Mutating a nanobody against a thiamin-binding domain protein

The target was the thiamin pyrophosphokinase thiamin-binding domain-containing protein of Candidatus Atribacteria bacterium 4572_76, and the binder was a nanobody of 112 residues. All structures and changes in binding were computed, and none was measured.

Target sequence: MTAFIKEPGLEMGIIEREKIFFRKIGAGLSLIPLDEKVSGVTITGCKYSLEAGSLLRYKTRGISNIIEQEKAVITVENGLLSYVLNNDISSSTIPD

Starting design: EVQLVESGGGLVQAGGSLRLSCVASGISSLSPLVAWYRQPPGNERDWVATIMGELTLYADSVKGRFTVSRDNAKNTLYLQMNSLEPEDTATYYCWDILKDIWGQGTLVTVSS

Co-folded model of the target and the binder:
């Protein structure tokens, strides 16, 4: 599924298996679990990497990231994950 | 079999407040991914606010004035609207994004 919200400097969408971001260096990327546990999460091309880790819906620390490479890849083995991509830092729409 | 029903709309003077409710009925409850949209007269639907798991997000035009919340025990999504302006006049809809179900809408009219 593609993004369900697209505004200037703000994109929100769903990751079922894989999401690839191209040409987004410097963008903020937040990952938000929609199931209680989302597992097998791998993050590459971002400031904080993850290899086959788990994200818990009620635990928000550590889900914020920054894209640092031309190609950033998020993969998920199990569970439903959502994302917020924000590439307009002067905007007040950045989630806290 | 699942229906979303909005309520709480009406006529209010500029500067006033309203609280909208969206009740899910039927077999299943509201999903973790739900939103409020609005459609001003003669215009397309505009995004207002989203609950995304434990995260809330707002359009710039309503940030600081509107608060989205949910009560899972009541299977209800809320939109608290403060400091209303005539530009907030619209039919307000709730959307369960994961189930792709919209409510029928509730009309909010803000007079100057």
């Amino acid at each position: 599924m593609t993004a369900f919200i697209k505004e200037p400097g703000l994109e929100m969408g769903i990751i079922e298996r894989e999401k690839i971001f191209f040409r987004k260096i410097g963008a903020g990327l937040s990952l938000i679990p929609l199931d209680e546990k989302v597992s097998g999460v791998t993050i590459t091309g971002c400031k904080y990497s993850l290899e086959a880790g788990s994200l818990l819906r009620y635990k928000t620390r550590g889900i914020s990231n920054i894209i640092e490479q031309e190609k950033a890849v998020i993969t998920v083995e199990n569970g439903l994950l959502s994302y917020v991509l924000n590439n307009d830092i002067s905007s007040s729409t950045i989630p806290d | 079999e699942v229906q979303l029903v909005e309520s709480g709309g009406g006529l209010v003077q500029a500067g006033g407040s309203l609280r909208l409710s969206c009740v899910a009925s039927g077999i299943s409850s509201l999903s973790p991914l739900v939103a409020w949209y609005r459609q001003p007269p003669g215009n397309e639907r505009d995004w207002v606010a989203t609950i995304m798991g434990e995260l809330t997000l707002y359009a710039d035009s309503v940030k600081g004035r509107f608060t989205v919340s949910r009560d899972n025990a009541k299977n209800t999504l809320y939109l608290q609207m403060n400091s209303l302006e005539p530009e907030d006049t619209a039919t307000y809809y709730c959307w369960d994004i994961l189930k792709d179900i919209w409510g029928q809408g509730t009309l909010v009219t803000v007079s100057s």

Residues are numbered sequentially along each chain, without an antibody numbering scheme. The starting design lay across a largely hydrophobic set of target strands. In CDR1, Leu33 rested on target Phe4, Ile14 and Leu34, while framework Trp47 covered target Ile5, Glu7, Leu10 and Met12. CDR2 placed Met52, Leu55 and Leu57 around target Met12, Ile32 and Val84, and its Glu54 formed a salt bridge with Arg57 in a target loop. CDR3 contributed Ile97 and Leu98. Each step mutated the parent, meaning the best design up to that point, and mutations were carried forward only when they improved on it.

1. Binder Ile97, which lay against target Phe4, was changed to Val. With this mutation installed, the nanobody was predicted to be a superior binder, and it became the parent. Val97 still touched that ring, so the contacts did not explain the gain, although the shorter side chain may have fitted more comfortably.

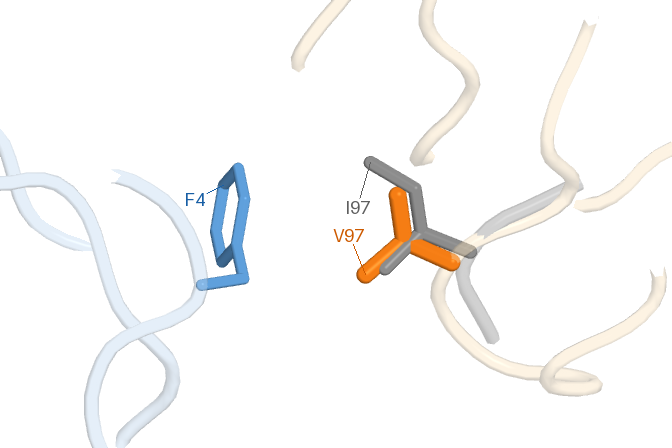
Ile97 to Val beside target Phe4, with the old side chain gray, the new one orange and target residues blue. Dashes in these pictures mark polar contacts in a single prediction; only those that persist from model to model count as bonds in the text.

2. Binder Met52, which reached target Phe4, Met12, Ile32, Ser82 and Val84, was changed to Ile. Upon this mutation, the complex was predicted to form less readily. Ile52 retained only target Ile32, binder Pro32 lost target Leu34 and Arg57, and the salt bridge from binder Glu54 disappeared. In this parent, the long, flexible methionine probably filled space that a branched residue could not reach.

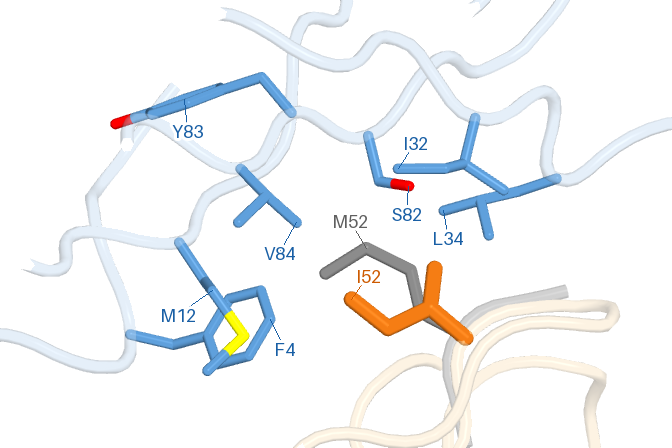
Met52 to Ile, with target Phe4, Met12, Ile32, Leu34, Ser82 and Val84.

3. Binder Pro32, which sat against target Leu34 and Arg57, was changed to Tyr. Were this mutation made, binding would probably be severely compromised. The variant could not be placed reliably on the target. Exchanging a compact, rigid residue for a large ring may have disturbed CDR1 in these surroundings.

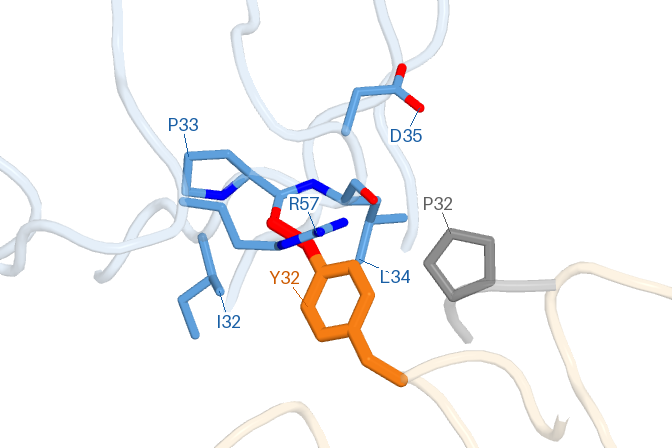
Pro32 to Tyr, with target Ile32, Pro33, Leu34, Asp35 and Arg57.

4. Three binder mutations were combined: Leu33 to Ile, Met52 to Phe and Gly53 to Phe. Leu33 and Met52 had shared target Phe4 among their hydrophobic partners, whereas Gly53 had only grazed target Ile32, Pro33, Leu34 and Arg57. The predicted result was much poorer binding, with no dependable binding mode. Adjacent new rings may have overcrowded CDR2, but no mutation could be blamed individually.

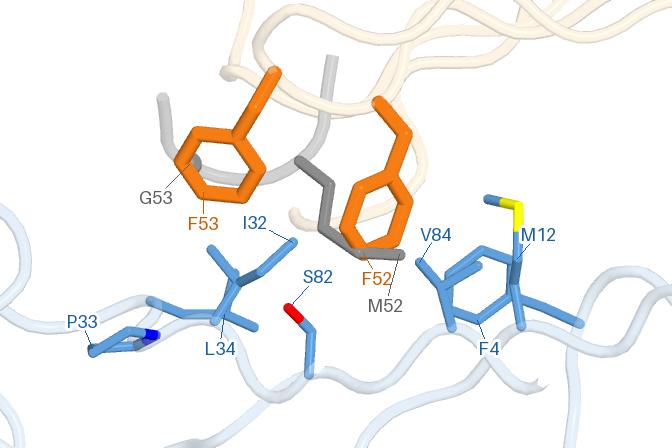
Met52 to Phe and Gly53 to Phe, with target Phe4, Met12, Ile32, Pro33 and Leu34.

5. Binder Pro32 was changed to Val, Gly53 to Asp and Val97 to Met. The first two had bordered target Leu34 and Arg57, and the third had touched target Phe4. The modelled interface was far worse than the parent's, and its geometry was uncertain. A carboxylate beside nonpolar target residues could have been costly, even with an arginine nearby, though its effect was not isolated.

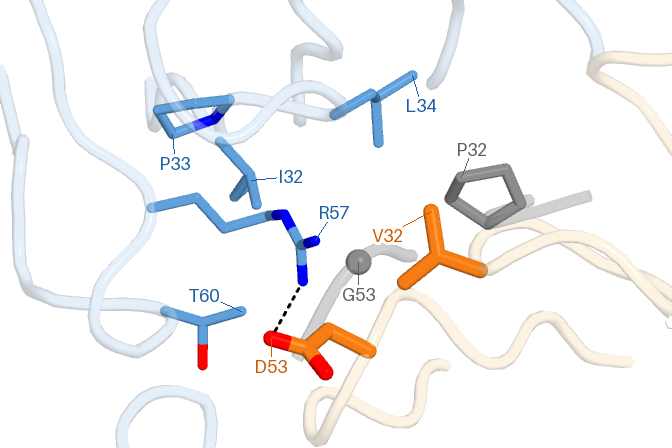
Pro32 to Val and Gly53 to Asp, near target Ile32, Pro33, Leu34 and Arg57.

6. Binder Pro32 to Tyr, Met52 to Ile and Gly53 to Val were introduced together. Pro32 had met target Leu34 and Arg57, Met52 had spanned the strands around target Met12, and Gly53 had made only glancing contact. Owing to these mutations, the predicted complex strengthened, and all three were retained. Tyr32 lay against target Arg57, Ile52 against target Ile32, and Val53 against target Ile32, Arg57 and Tyr58, although binder Glu54 lost its salt bridge. Since the first two mutations had each been unfavorable alone, the added packing of Val53 plausibly made the combination work, but valine was never tested there by itself.

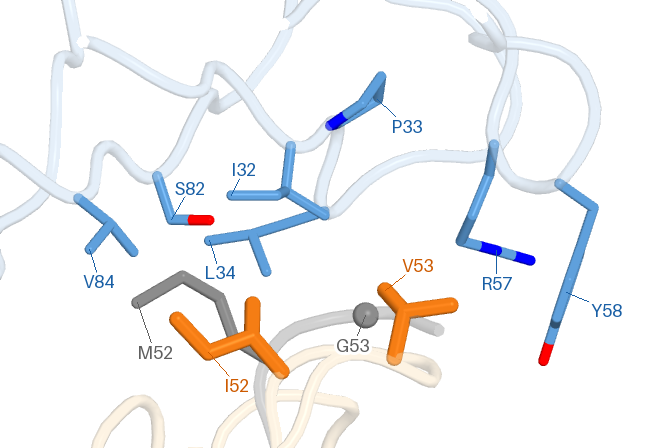
Met52 to Ile and Gly53 to Val, with target Ile32, Arg57, Tyr58, Ser82 and Val84.

7. Binder Tyr32, resting on target Arg57, was changed to Gln. With glutamine installed, the nanobody was predicted to be a roughly equivalent binder, and the parent was kept. Gln32 also lay against that arginine, suggesting that this contact did not require an aromatic ring.

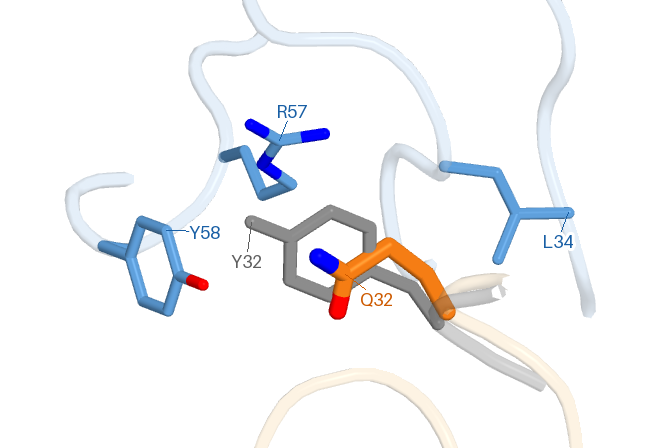
Tyr32 to Gln, with target Leu34, Arg57 and Tyr58.

8. Binder Tyr32 was changed to Val, Glu54 to Leu and Leu98 to Tyr. These had touched, respectively, target Arg57, target Tyr58, and target Ile14 and Leu34. The complex was expected to form less readily. Val32 met target Leu34 and Arg57, and Leu54 stayed on target Tyr58. Tyr98 contacted target Leu34 and Leu80 and hydrogen-bonded to target Asp35, but left target Ile14, while binder Leu55 lost target Ile32. The new hydrogen bond may not have repaid the lost hydrophobic packing.

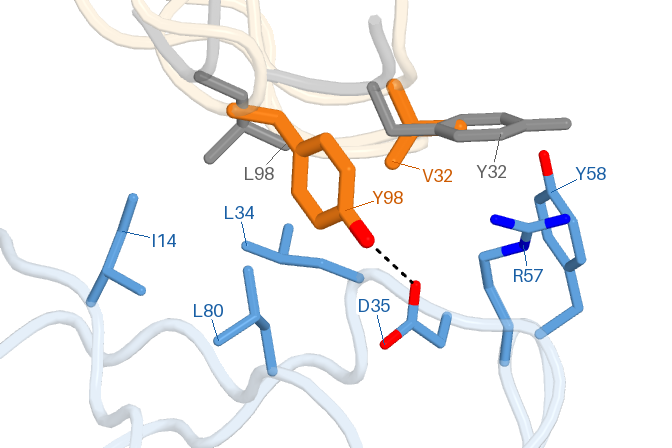
Leu98 to Tyr and Tyr32 to Val, with target Ile14, Leu34, Asp35, Arg57 and Leu80.

9. Binder Val34 was changed to Met, Thr50 to Val and Leu55 to Ile. Val34 had no consistent target partner, Thr50 had touched target Met12, and Leu55 had touched target Ile32. With these mutations, binding would probably be improved, and the variant became the parent. Val50 reached target Phe4 as well as Met12, Ile55 only brushed target Ile32 and Ile94, and Met34 remained without a steady partner. Replacing the threonine hydroxyl with a methyl group plausibly suited the nonpolar surface, although the credit could not be divided.

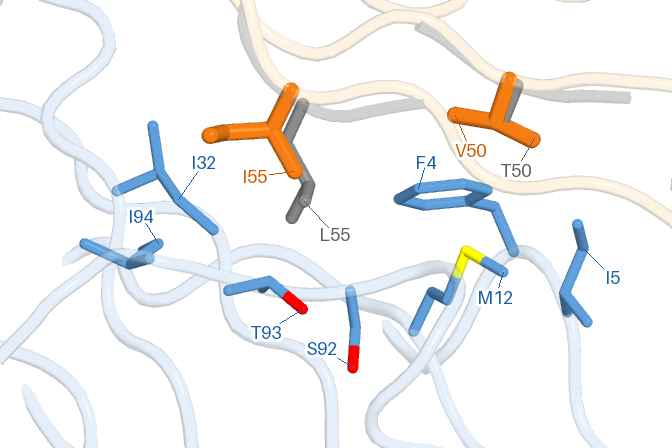
Thr50 to Val and Leu55 to Ile, with target Phe4, Met12, Ile32 and Ile94.

10. Binder Ile52, in contact with target Ile32, was returned to Met. The prediction was much poorer binding, even though Met52 reached target Met12 and Val84 in addition to Ile32. The contacts therefore did not account for the result. The preference of step 2 had reversed, perhaps because valines at binder positions 50 and 53 had changed the space available.

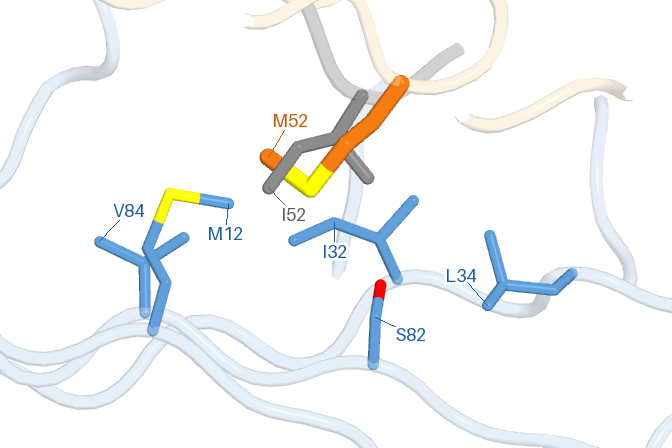
Ile52 to Met, with target Met12, Ile32, Leu34, Ser82 and Val84.

11. Binder Leu98, nestled among target Ile14, Leu34 and Leu80, was changed to Phe. The computed interface was far worse than the parent's, and no reliable placement emerged. Both residues are hydrophobic, so the difficulty was probably the size and shape of a flat ring among aliphatic side chains.

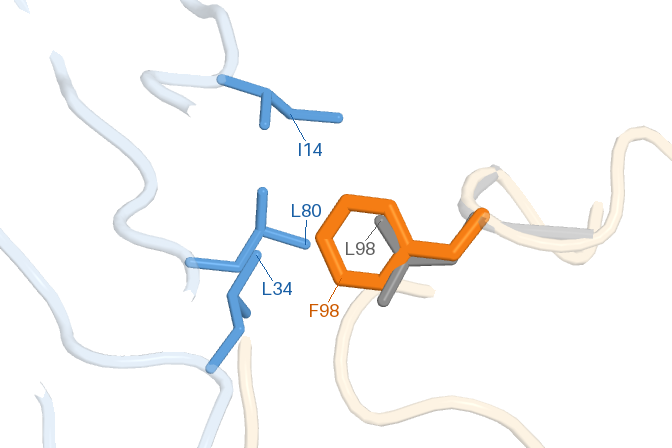
Leu98 to Phe, overlaid on the parent's pose, with target Ile14, Leu34 and Leu80.

12. Binder Leu33 was changed to Ile, Ile52 to Leu and Ile55 to Leu. Leu33 had contacted target Phe4, Ile14 and Leu34, Ile52 had contacted target Ile32, and Ile55 had skimmed target Ile32 and Ile94. Owing to these mutations, the predicted complex weakened greatly. Ile33 lost target Ile14, Leu52 exchanged target Ile32 for Met12, and Leu55 made only light contacts. Binder Leu98 also lost target Ile14 and Leu34. As all three swaps were between isomers, the position of side-chain branching appeared to matter.

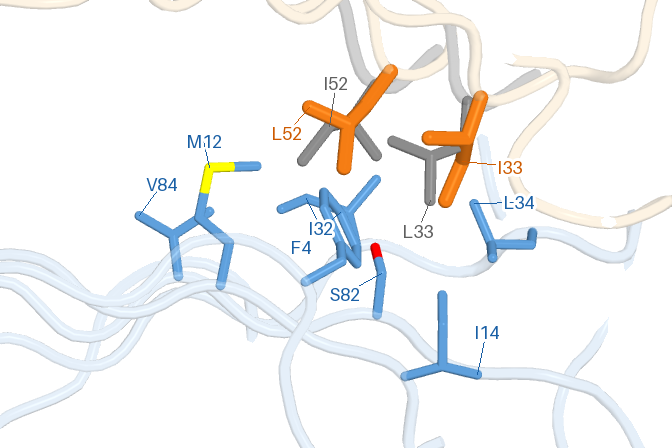
Leu33 to Ile and Ile52 to Leu, with target Phe4, Met12, Ile14, Ile32 and Leu34.

13. Binder Leu98, which contacted target Ile14, Leu34 and Leu80, was changed to Tyr alone. With tyrosine installed, the nanobody was predicted to be an inferior binder. Tyr98 kept only target Leu80, again suggesting that a ring fitted this site poorly. The contacts did not reveal why tyrosine cost less than phenylalanine.

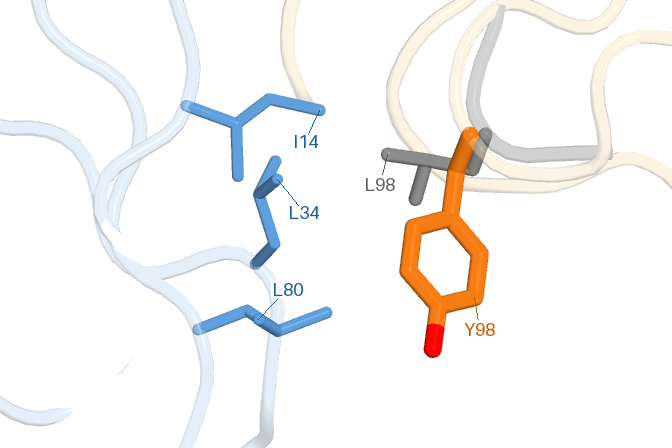
Leu98 to Tyr, with target Ile14, Leu34 and Leu80.

14. Binder Tyr32 was changed to Met, Ile55 to Pro and Leu98 to Ile. In this parent, Tyr32 had lain against target Arg57 and Tyr58 and hydrogen-bonded to the arginine. Ile55 had brushed target Ile32 and Ile94, and Leu98 had occupied the site around target Ile14. The complex was predicted to form far less readily, and its arrangement was unresolved. Loss of the hydrogen bond, a proline constraining CDR2 or altered branching in CDR3 could each have contributed.

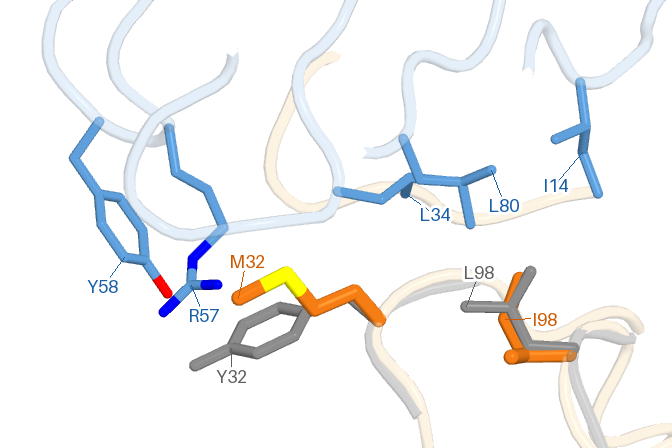
Tyr32 to Met and Leu98 to Ile, overlaid on the parent's pose, with target Ile14, Leu34, Arg57, Tyr58 and Leu80.

15. Binder Tyr32 was changed to Leu, Val97 to Trp and Leu98 to Glu. Their partners had been, respectively, target Arg57 and Tyr58, target Phe4, and target Ile14, Leu34 and Leu80. Were these mutations made, binding would probably be severely compromised. The nanobody shifted, leaving Leu32 on target Arg57 without a hydrogen bond and Glu98 without a stable partner. Trp97 moved onto target Ile14 and Leu34, both of which binder Leu33 lost, and binder Val53 lost target Ile32. The bulky indole may have displaced Leu33, while a charge was probably unsuited to the hydrophobic site.

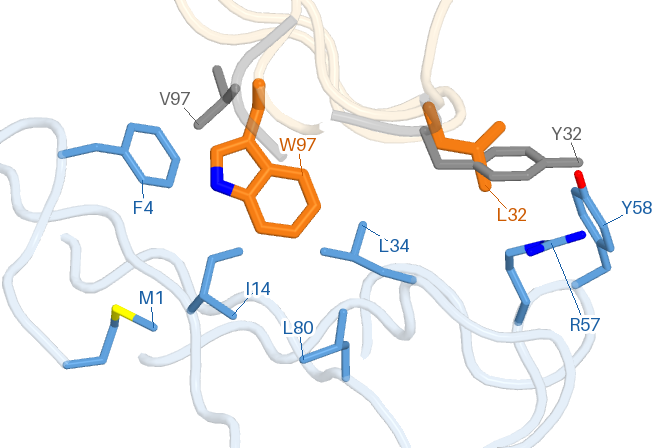
Tyr32 to Leu and Val97 to Trp, with target Phe4, Ile14, Leu34, Arg57 and Tyr58.

16. Binder Leu33 was changed to Ile, Ile52 to Met and Ile55 to Leu. Leu33 had rested on target Phe4, Ile14 and Leu34, and both isoleucines had lain near target Ile32. The predicted outcome was much poorer binding, with no trustworthy model of the complex. Met52 alone had been very unfavorable in step 10, so the effects of the other two mutations remained unclear.

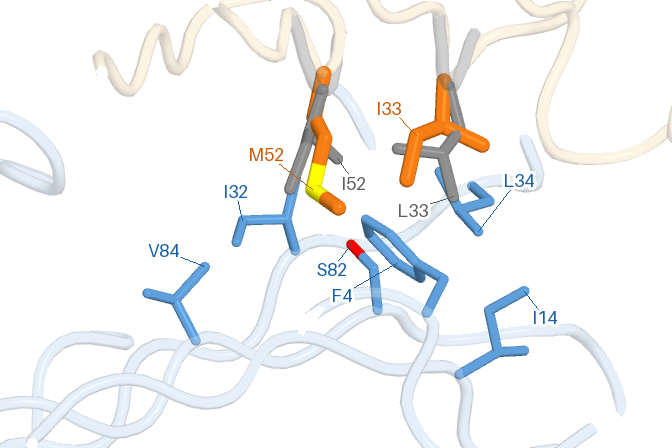
Ile52 to Met and Leu33 to Ile, overlaid on the parent's pose, with target Phe4, Ile14, Ile32, Leu34 and Val84.

17. Binder Ile55, only lightly touching target Ile32 and Ile94, was changed to Ser. The modelled interface was far worse than the parent's. Ser55 grazed target Ile94 and Pro95, the binder changed position, and its Val53 lost target Ile32. Nonpolar bulk at position 55 may have supported CDR2 despite making little direct contact.

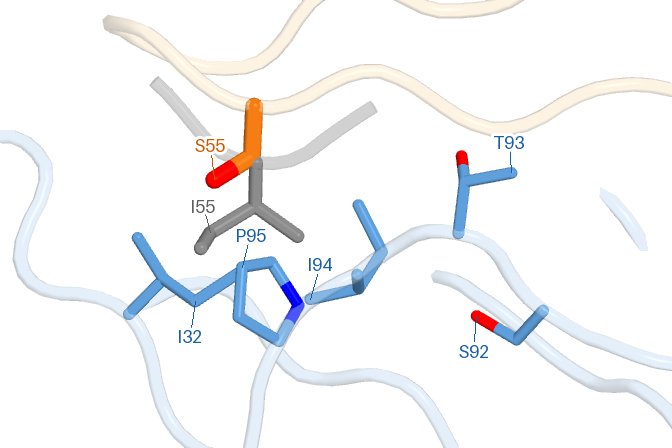
Ile55 to Ser, with target Ile32, Ser92, Thr93, Ile94 and Pro95.

The best design overall came from step 9 and carried Pro32 to Tyr, Val34 to Met, Thr50 to Val, Met52 to Ile, Gly53 to Val, Leu55 to Ile and Ile97 to Val. It was predicted to bind far better than the starting design, and its interface was modelled with confidence.

Final design: EVQLVESGGGLVQAGGSLRLSCVASGISSLSYLMAWYRQPPGNERDWVAVIIVEITLYADSVKGRFTVSRDNAKNTLYLQMNSLEPEDTATYYCWDVLKDIWGQGTLVTVSS

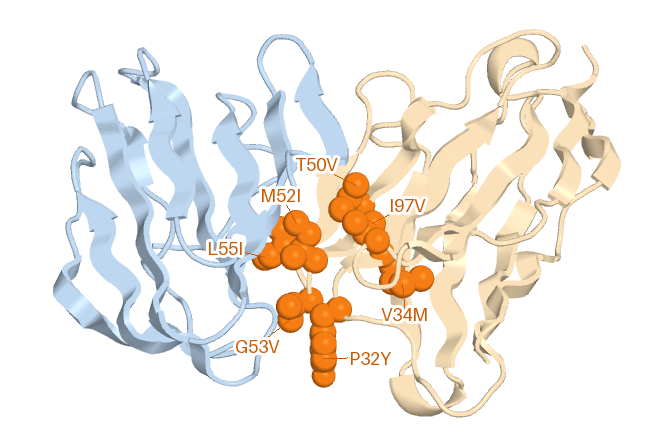
The whole final complex, with the target pale blue, the binder pale orange and side chains differing from the start as orange spheres.

Against this target, the predictions favored closely fitted aliphatic side chains over the hydrophobic strands. Binder Leu33, Val50, Trp95 and Val97 surrounded target Phe4, while Leu98 suited the site formed by target Ile14, Leu34 and Leu80. In CDR2, Ile52 and Val53 were favored as a pair against target Ile32, with nonpolar Ile55 nearby and Leu57 covering target Met12 and Val84. Tyrosine at binder position 32 engaged target Arg57, and glutamine served about as well in the parent where it was tried. The framework added hydrogen bonds from Tyr37 to the backbone of target Phe4 and from Trp47 to target Glu7, although neither was probed by mutation. The starting salt bridge appeared dispensable.

The predictions disfavored aromatic rings at binder position 98, serine at 55, and methionine at 52 once its neighbors had changed. Ile33, large residues at 97, and Phe or Asp at 53 also warranted caution, but occurred only in unfavorable combinations. Above all, the models favored side chains that fitted together with their neighbors over those that simply touched more of the target.